# Side-chain replacements in a nanobody against acylphosphatase

Target, acylphosphatase from Neoptera: MFRRNPEKKWWSSFTTVSAMTAKAVDFEVFGKVQGVFFRKHTKEQAEKLGLRGWCKNTAQGTVLGHMQGPDDKIESMMLWLKTKGSPASKIEKCEFRNQAELTDYTFVDFNIRKD

Starting nanobody, numbered sequentially along the chain: EVQLLESGGGEVQPGGSLRLSCAASGFTLGSYTMSWYRQAPGKQREWVSTIFSSGNKFYAESVKGRFTISRDNAKNTLYLQMSSLRAEDTAVYYCARDPLTFSSLPRDESKEVWGQGTLVTVKP

Predicted complex (target, then binder):
């Protein structure tokens, strides 16, 4: 419909902005994921993909985090978190929550948080 | 009832090609993240390739440039086109509905769903 209505050009241009869509998502990784350099490798992988956010160890023995970035880079990171992780890790499951579309980034880099 | 059924496995010579199919029933395949995994005898199951509902495709390093994941939403079928096959590609190949979705789905639809597998043998 959008190209057929020149009076609605602003929403048509609006539609093309979707090529720059950024996403945010929370993650939690379960398994042998503490004491195996998981957070360090997560930070390194996130930086390689240009993702922003944070990760930390939890008292429950998981790694919890948040990431922001372009759709394809988020998808790549999700696969890394589920299927690879750090060399010494054993990933039992990975949960993703609170996905959202972003208009603005709220982080400038990716850092390991203290509890 | 949610089901996945792989087919297209068989014996092939090194350098050969095969196309694996995975017919889905009970859900709309294109709305989910779909993956191929493989398991060689005595080894852990390893990830091969994923296609997200967005259409974005990802491959393990060991298969990049040789394997192509695709889907046909009209036939509700996932494919893995394998070429330049090597002995180390010998494995049972599984398709899976992977719970790597960005959308909010009912809990039952967020569970992993696996097919029975199809054997690919690359003869030395």
């Amino acid at each position: 419909m959008f190209r057929r209505n020149p009076e609605k050009k602003w929403w048509s241009s609006f539609t093309t902005v979707s090529a720059m869509t950024a996403k945010a998502v929370d993650f939690e990784v379960f398994g042998k994921v503490q004491g195996v350099f998981f957070r360090k490798h997560t930070k390194e992988q996130a930086e390689k993909l240009g993702l922003r956010g944070w990760c930390k160890n939890t008292a429950q023995g998981t790694v919890l985090g948040h990431m922001q970035g372009p759709d394809d880079k988020i998808e790549s990171m999700m696969l890394w978190l589920k299927t690879k992780g750090s060399p010494a890790s054993k990933i039992e499951k990975c949960e993703f929550r609170n996905q959202a579309e972003l208009t603005d980034y709220t982080f400038v880099d990716f850092n390991i948080r203290k509890d | 009832e949610v089901q996945l059924l792989e087919s297209g496995g068989g014996e092939v010579q090194p350098g050969g090609s095969l196309r694996l199919s995975c017919a889905a029933s009970g859900f709309t395949l294109g709305s989910y993240t779909m993956s191929w995994y493989r398991q060689a005898p005595g080894k852990q199951r390893e990830w091969v390739s994923t296609i997200f509902s967005s259409g974005n495709k990802f491959y393990a390093e060991s298969v990049k440039g040789r394997f192509t994941i695709s889907r046909d939403n009209a036939k509700n079928t996932l494919y893995l086109q394998m070429s330049s096959l090597r002995a180390e590609d010998t494995a049972v190949y599984y398709c899976a509905r992977d719970p790597l979705t960005f959308s909010s789905l009912p809990r039952d639809e967020s569970k992993e769903v696996w097919g029975q597998g199809t054997l690919v043998t690359v003869k030395p």

All structures and binding outcomes here come from computation, and none has been measured.

## Trial 1: S104H/E112K

Problem: The starting nanobody is the first baseline. In its CDR3, S104 grazes target Q99 and E112 forms a salt bridge with target K82. What does S104H/E112K do?

Solution: Predicted affinity falls sharply, and the variant cannot be placed reliably. Lysine probably repels target K82, although the histidine may also contribute.

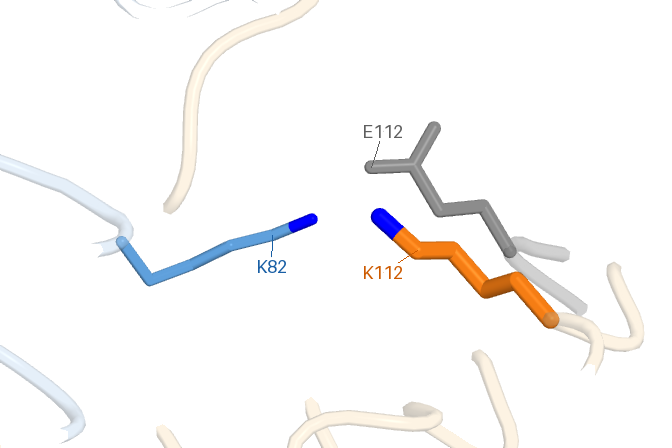
E112K beside target K82, with the old side chain gray, the new one orange and the target blue. Only one of the repeated predictions is pictured each time, with dashes for its possible hydrogen bonds; a bond that most other predictions lack is treated as absent in the text.

## Trial 2: N56R/F58M

Problem: In CDR2, N56 touches and hydrogen-bonds to target E75, while F58 lies against the target helix at E75, S76 and L79. How does N56R/F58M compare?

Solution: Predicted binding is reduced. Arginine reaches target D72 and forms a salt bridge with E75, but methionine touches only L79, and binder S54 loses its hydrogen bond to E75. These losses seem to outweigh the new charge pair.

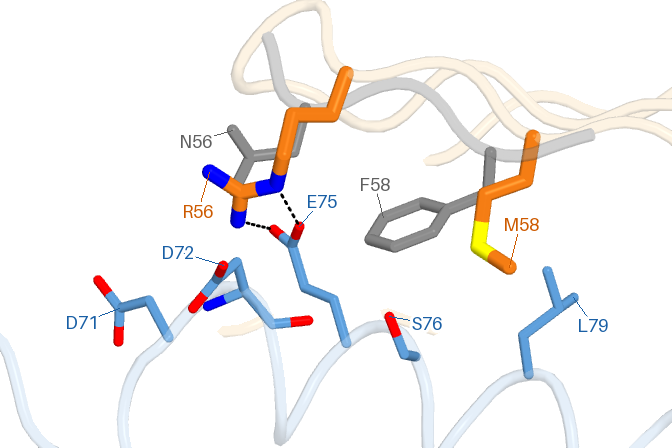
N56R/F58M with target D72, E75, S76 and L79.

## Trial 3: F58W/F102Y

Problem: Binder F58 covers the helix. In CDR3, F102 contacts target V25, I74, M78 and Q99, with a backbone hydrogen bond to the last. What follows from F58W/F102Y?

Solution: The variant is a much poorer predicted binder, with no dependable placement. Tryptophan may be too bulky, or the tyrosine hydroxyl may suit its largely nonpolar surroundings badly.

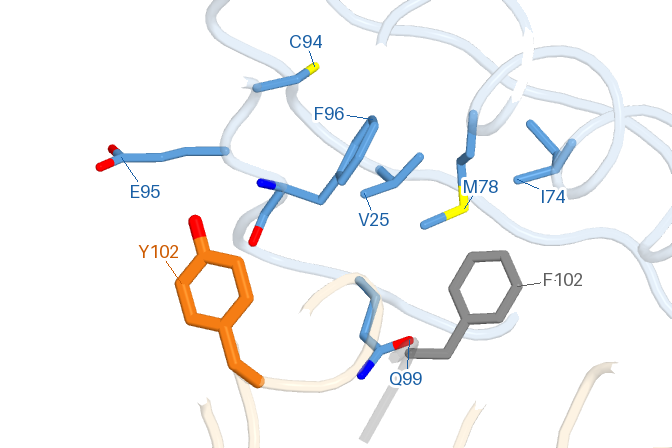
F102Y overlaid on the baseline pose, near target V25, I74, M78 and Q99.

## Trial 4: F102I/E112Y

Problem: Binder F102 occupies that largely nonpolar patch, and E112 pairs with target K82. What happens with F102I/E112Y?

Solution: Predicted affinity rises, and this variant becomes the baseline. Isoleucine keeps target I74 and M78, exchanging V25 and Q99 for K23, D71 and E75. Tyrosine hydrogen-bonds to target K82. A branched side chain may fit the helix more closely than a ring, but this trial cannot divide the credit.

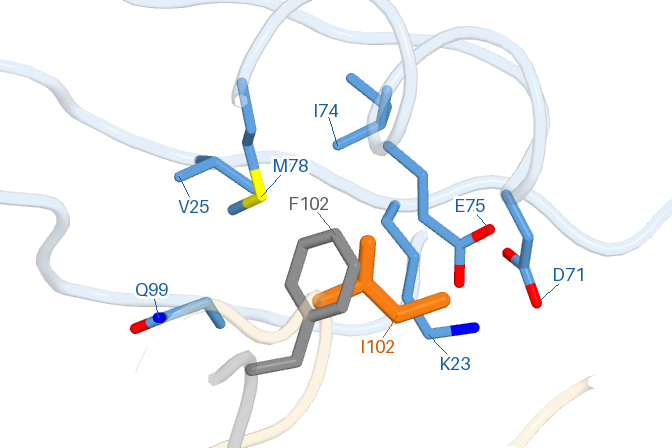
F102I among target K23, V25, D71, I74, E75, M78 and Q99.

## Trial 5: L100F

Problem: L100 in CDR3 nestles against target M78, L79 and F96, where helix meets strand. What is the effect of L100F?

Solution: It is predicted to destabilize the complex greatly. The ring keeps those partners and adds target K82, but binder T101 loses its backbone hydrogen bond to target Q99, and binder I102 leaves target K23 and D71. The extra bulk probably displaces the neighboring loop residues.

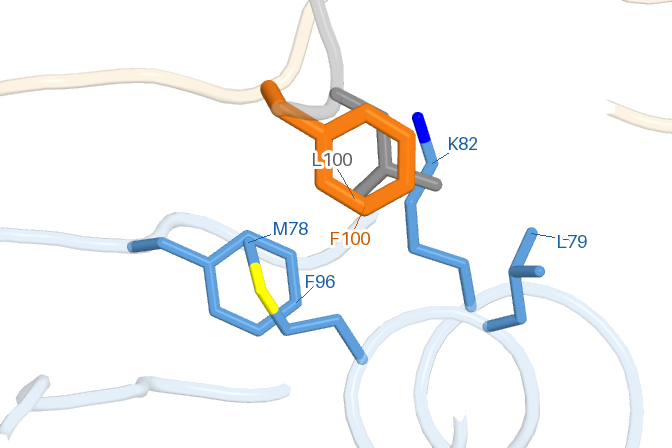
L100F against target M78, L79, K82 and F96.

## Trial 6: T101S

Problem: T101 in CDR3 makes a backbone hydrogen bond with target Q99. Does T101S, which removes a methyl group, matter?

Solution: Predicted binding is improved, and T101S joins the baseline. The backbone bond persists, and binder S104 gains a hydrogen bond to target Q99. Unbranched serine may let the loop settle more comfortably.

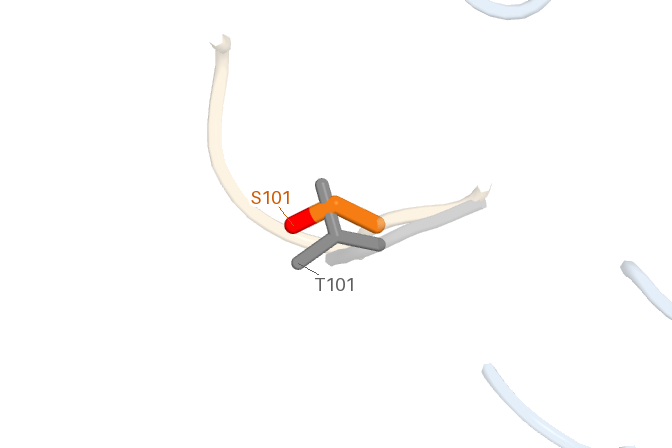
T101S, with no target residue near enough to draw.

## Trial 7: N56A/I102R

Problem: Binder N56 hydrogen-bonds to target E75, and binder I102 touches target K23, D71, I74, E75 and M78. How does N56A/I102R fare?

Solution: Predicted affinity is far lower, and the binding geometry is uncertain. Alanine cannot supply the side-chain hydrogen bond, and arginine may sit poorly against target I74 and M78 despite the nearby acids.

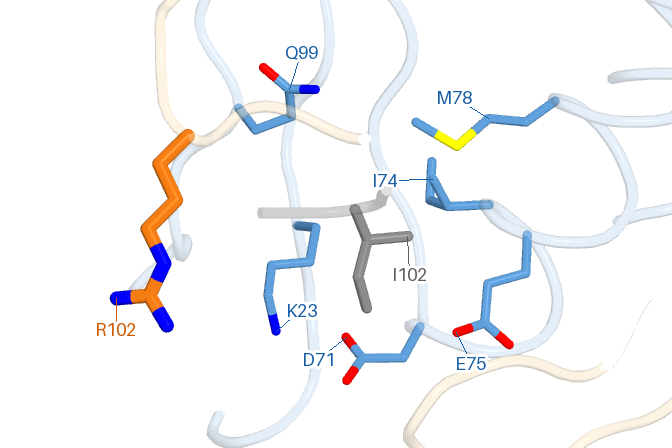
I102R overlaid on the baseline pose, near target K23, D71, I74, E75 and M78.

## Trial 8: F52S/L100F

Problem: F52 in CDR2 rests on target E75 and L79, while binder L100 now contacts target M78, L79, K82 and F96. What does F52S/L100F do?

Solution: Predicted binding is greatly reduced, and no clear arrangement emerges. L100F was already costly alone, so any further penalty for removing the ring at 52 is unknown.

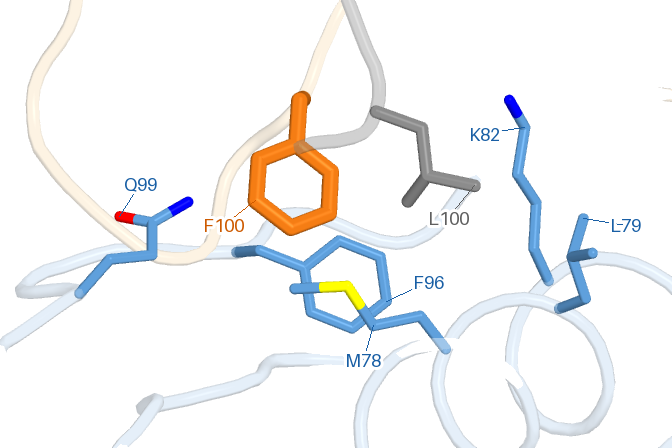
L100F overlaid on the baseline pose, near target M78, L79, K82 and F96.

## Trial 9: T33A/K57I

Problem: Neither T33 in CDR1 nor K57 in CDR2 touches the target consistently. What comes of T33A/K57I?

Solution: Predicted affinity falls. The new residues also lack steady contacts, yet binder I102 loses target D71 and I74, and binder S104 loses its bond to target Q99. The effect appears indirect, perhaps through loop support.

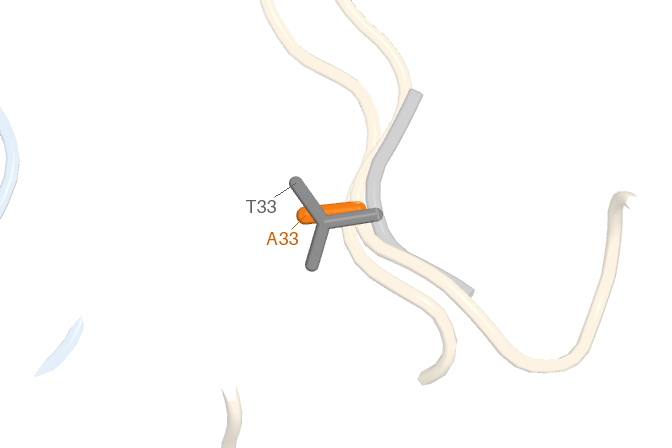
T33A, with no target residue within drawing range.

## Trial 10: S54Y/S104G

Problem: S54 in CDR2 hydrogen-bonds to target E75, as S104 in CDR3 does to target Q99. How does S54Y/S104G compare?

Solution: It is a far poorer predicted binder, and its position is unresolved. Tyrosine may crowd target E75, while glycine lacks the bonding hydroxyl and could loosen CDR3.

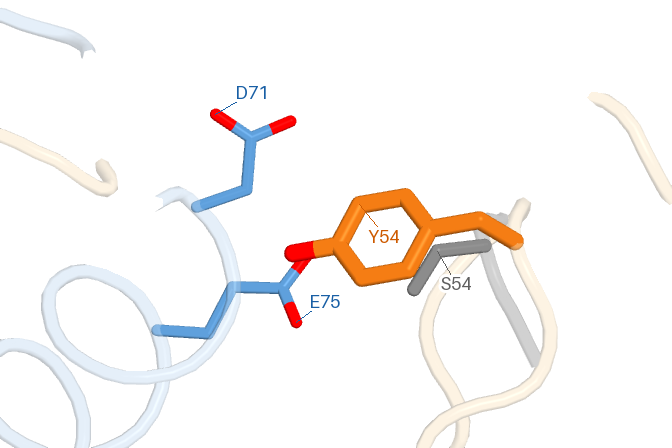
S54Y overlaid on the baseline pose, near target D71 and E75.

## Trial 11: F52Y/S101H

Problem: Binder F52 meets target E75 and L79, and binder S101 has the backbone bond with target Q99. What results from F52Y/S101H?

Solution: The pair is predicted to destabilize the complex severely, leaving no trustworthy structure. Either the added hydroxyl or the larger residue at 101 could disturb the fit.

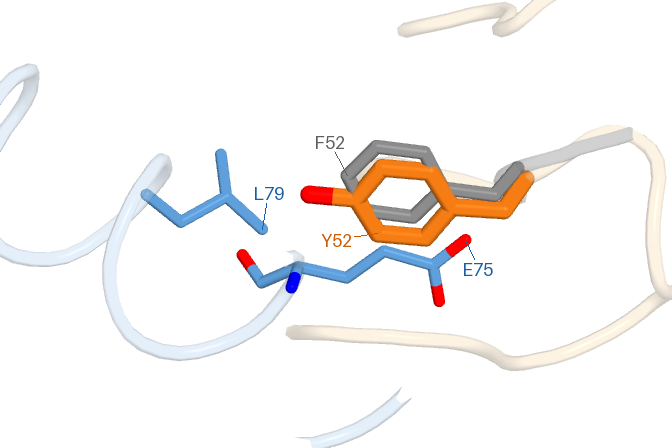
F52Y overlaid on the baseline pose, near target E75 and L79.

## Trial 12: F52Y/S104N

Problem: With binder F52 on the helix and S104 bonded to target Q99, what does F52Y/S104N do?

Solution: Predicted affinity falls steeply, again without a reliable placement. Suspicion points to F52Y, shared with the previous trial, although asparagine may not reproduce serine's bonding geometry.

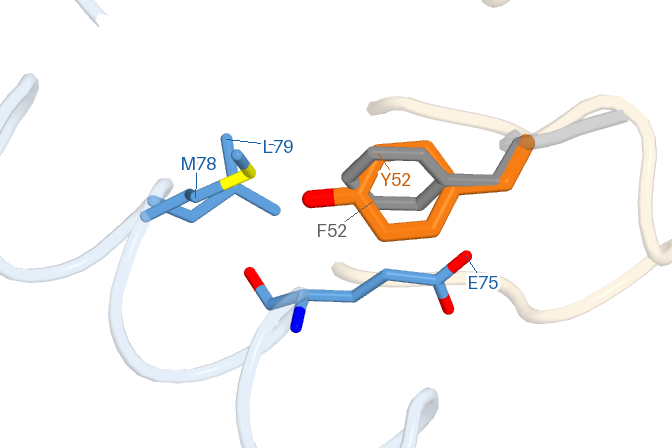
F52Y overlaid on the baseline pose, beside target E75, M78 and L79.

## Trial 13: Y112E

Problem: Binder Y112 hydrogen-bonds to target K82. What happens when Y112E restores the starting residue?

Solution: Predicted affinity is lower. The salt bridge returns, but binder S101 loses its backbone bond to target Q99, and binder I102 loses target D71 and I74. Tyrosine therefore helps in this baseline, possibly by holding CDR3 in shape.

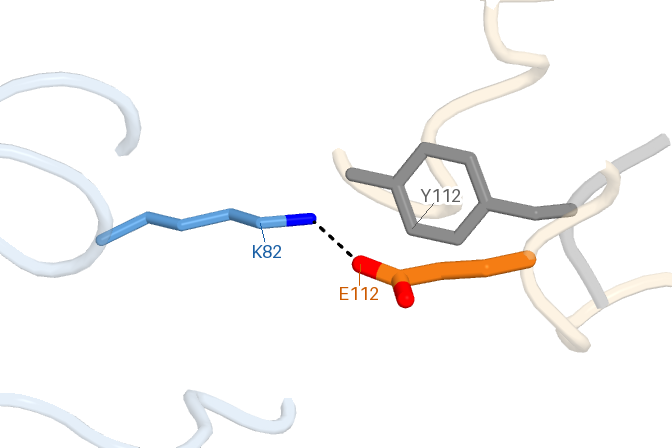
Y112E beside target K82.

## Trial 14: S104M

Problem: Binder S104 shares a hydrogen bond with target Q99. How does S104M fare?

Solution: Predicted binding is strongly reduced. Methionine only brushes target Q99, and the bond disappears. A small hydroxyl-bearing residue seems to suit this position, consistent with the paired trials of histidine, glycine and asparagine.

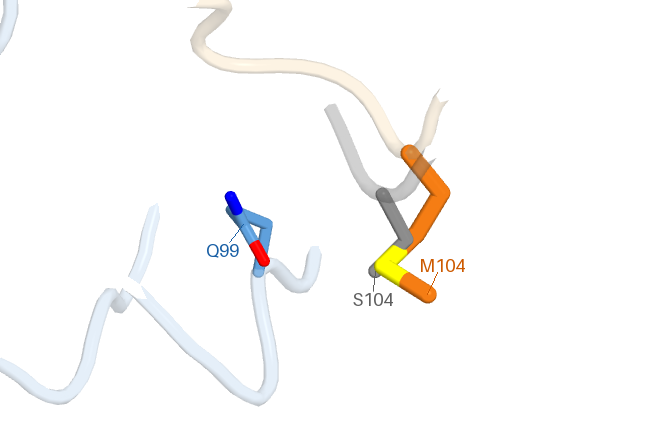
S104M beside target Q99.

## Trial 15: F52Y

Problem: The ring of binder F52 lies over target E75 and L79. What does F52Y do alone?

Solution: Predicted affinity is much lower, and the complex cannot be modelled with confidence. One hydroxyl is enough, perhaps because it lacks room or a bonding partner against the helix. This could account for trials 11 and 12 without implicating their other replacements.

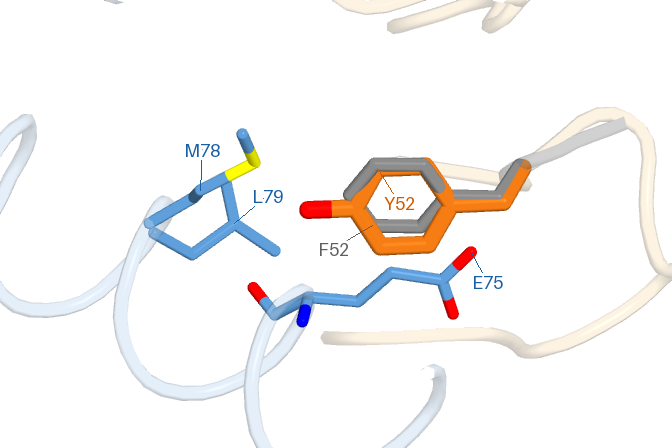
F52Y alone, overlaid on the baseline pose near target E75, M78 and L79.

## Trial 16: D98E/I102N

Problem: D98 in CDR3 forms a salt bridge with target K82, and binder I102 covers the patch around target I74 and M78. What is the effect of D98E/I102N?

Solution: The variant is a much poorer predicted binder, with no settled orientation. The longer acid may misalign the salt bridge, or polar asparagine may forfeit nonpolar packing.

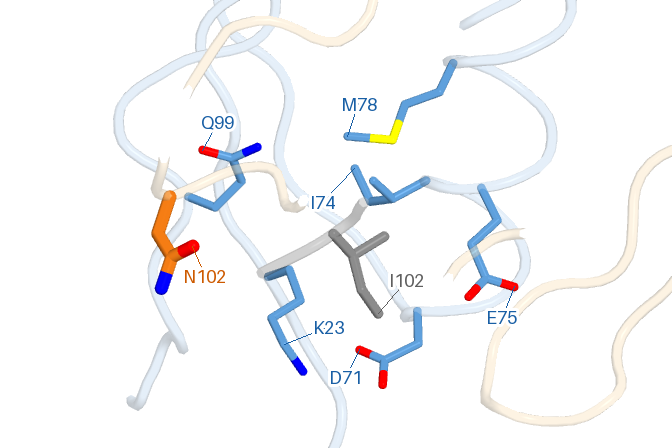
I102N overlaid on the baseline pose, near target K23, D71, I74, E75 and M78.

## What this target wants from a binder

The best design is the baseline from trial 6. It carries T101S/F102I/E112Y, and its predicted affinity is far higher than that of the start.

Final nanobody: EVQLLESGGGEVQPGGSLRLSCAASGFTLGSYTMSWYRQAPGKQREWVSTIFSSGNKFYAESVKGRFTISRDNAKNTLYLQMSSLRAEDTAVYYCARDPLSISSLPRDESKYVWGQGTLVTVKP

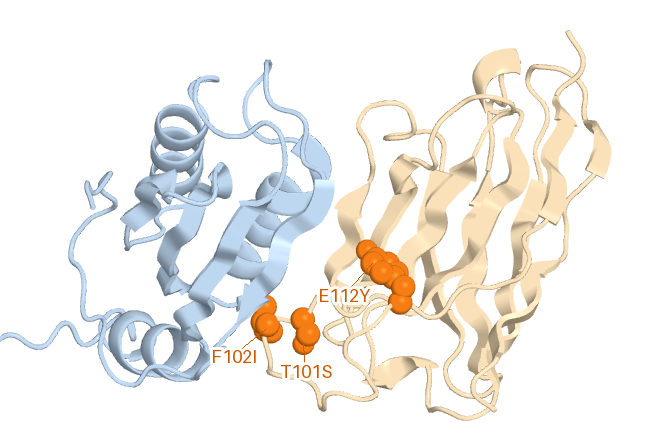
The final complex, with the target pale blue, the binder pale orange and the T101S/F102I/E112Y side chains as orange spheres.

The predictions favor a largely nonpolar cover for the target helix around L79, supplied by binder W47, T50, F52, F58 and L100. Single replacements support phenylalanine over tyrosine at 52 and leucine over phenylalanine at 100, while W47 and T50 are untested. Binder I102 extends the cover to target I74 and M78, though its benefit is never isolated.

Around this core, the favored design offers polar partners: S54 and N56 for target E75, acidic D98 and hydrogen-bonding Y112 for target K82, and small serines at 101 and 104 for target Q99.

The predictions argue against a hydroxyl on the ring at 52, extra bulk at 100, a long nonpolar side chain at 104 and, less directly, a positive charge at 112. They also favor preserving the contacts of the whole loop, since a new salt bridge or a replacement away from the target can cost contacts elsewhere.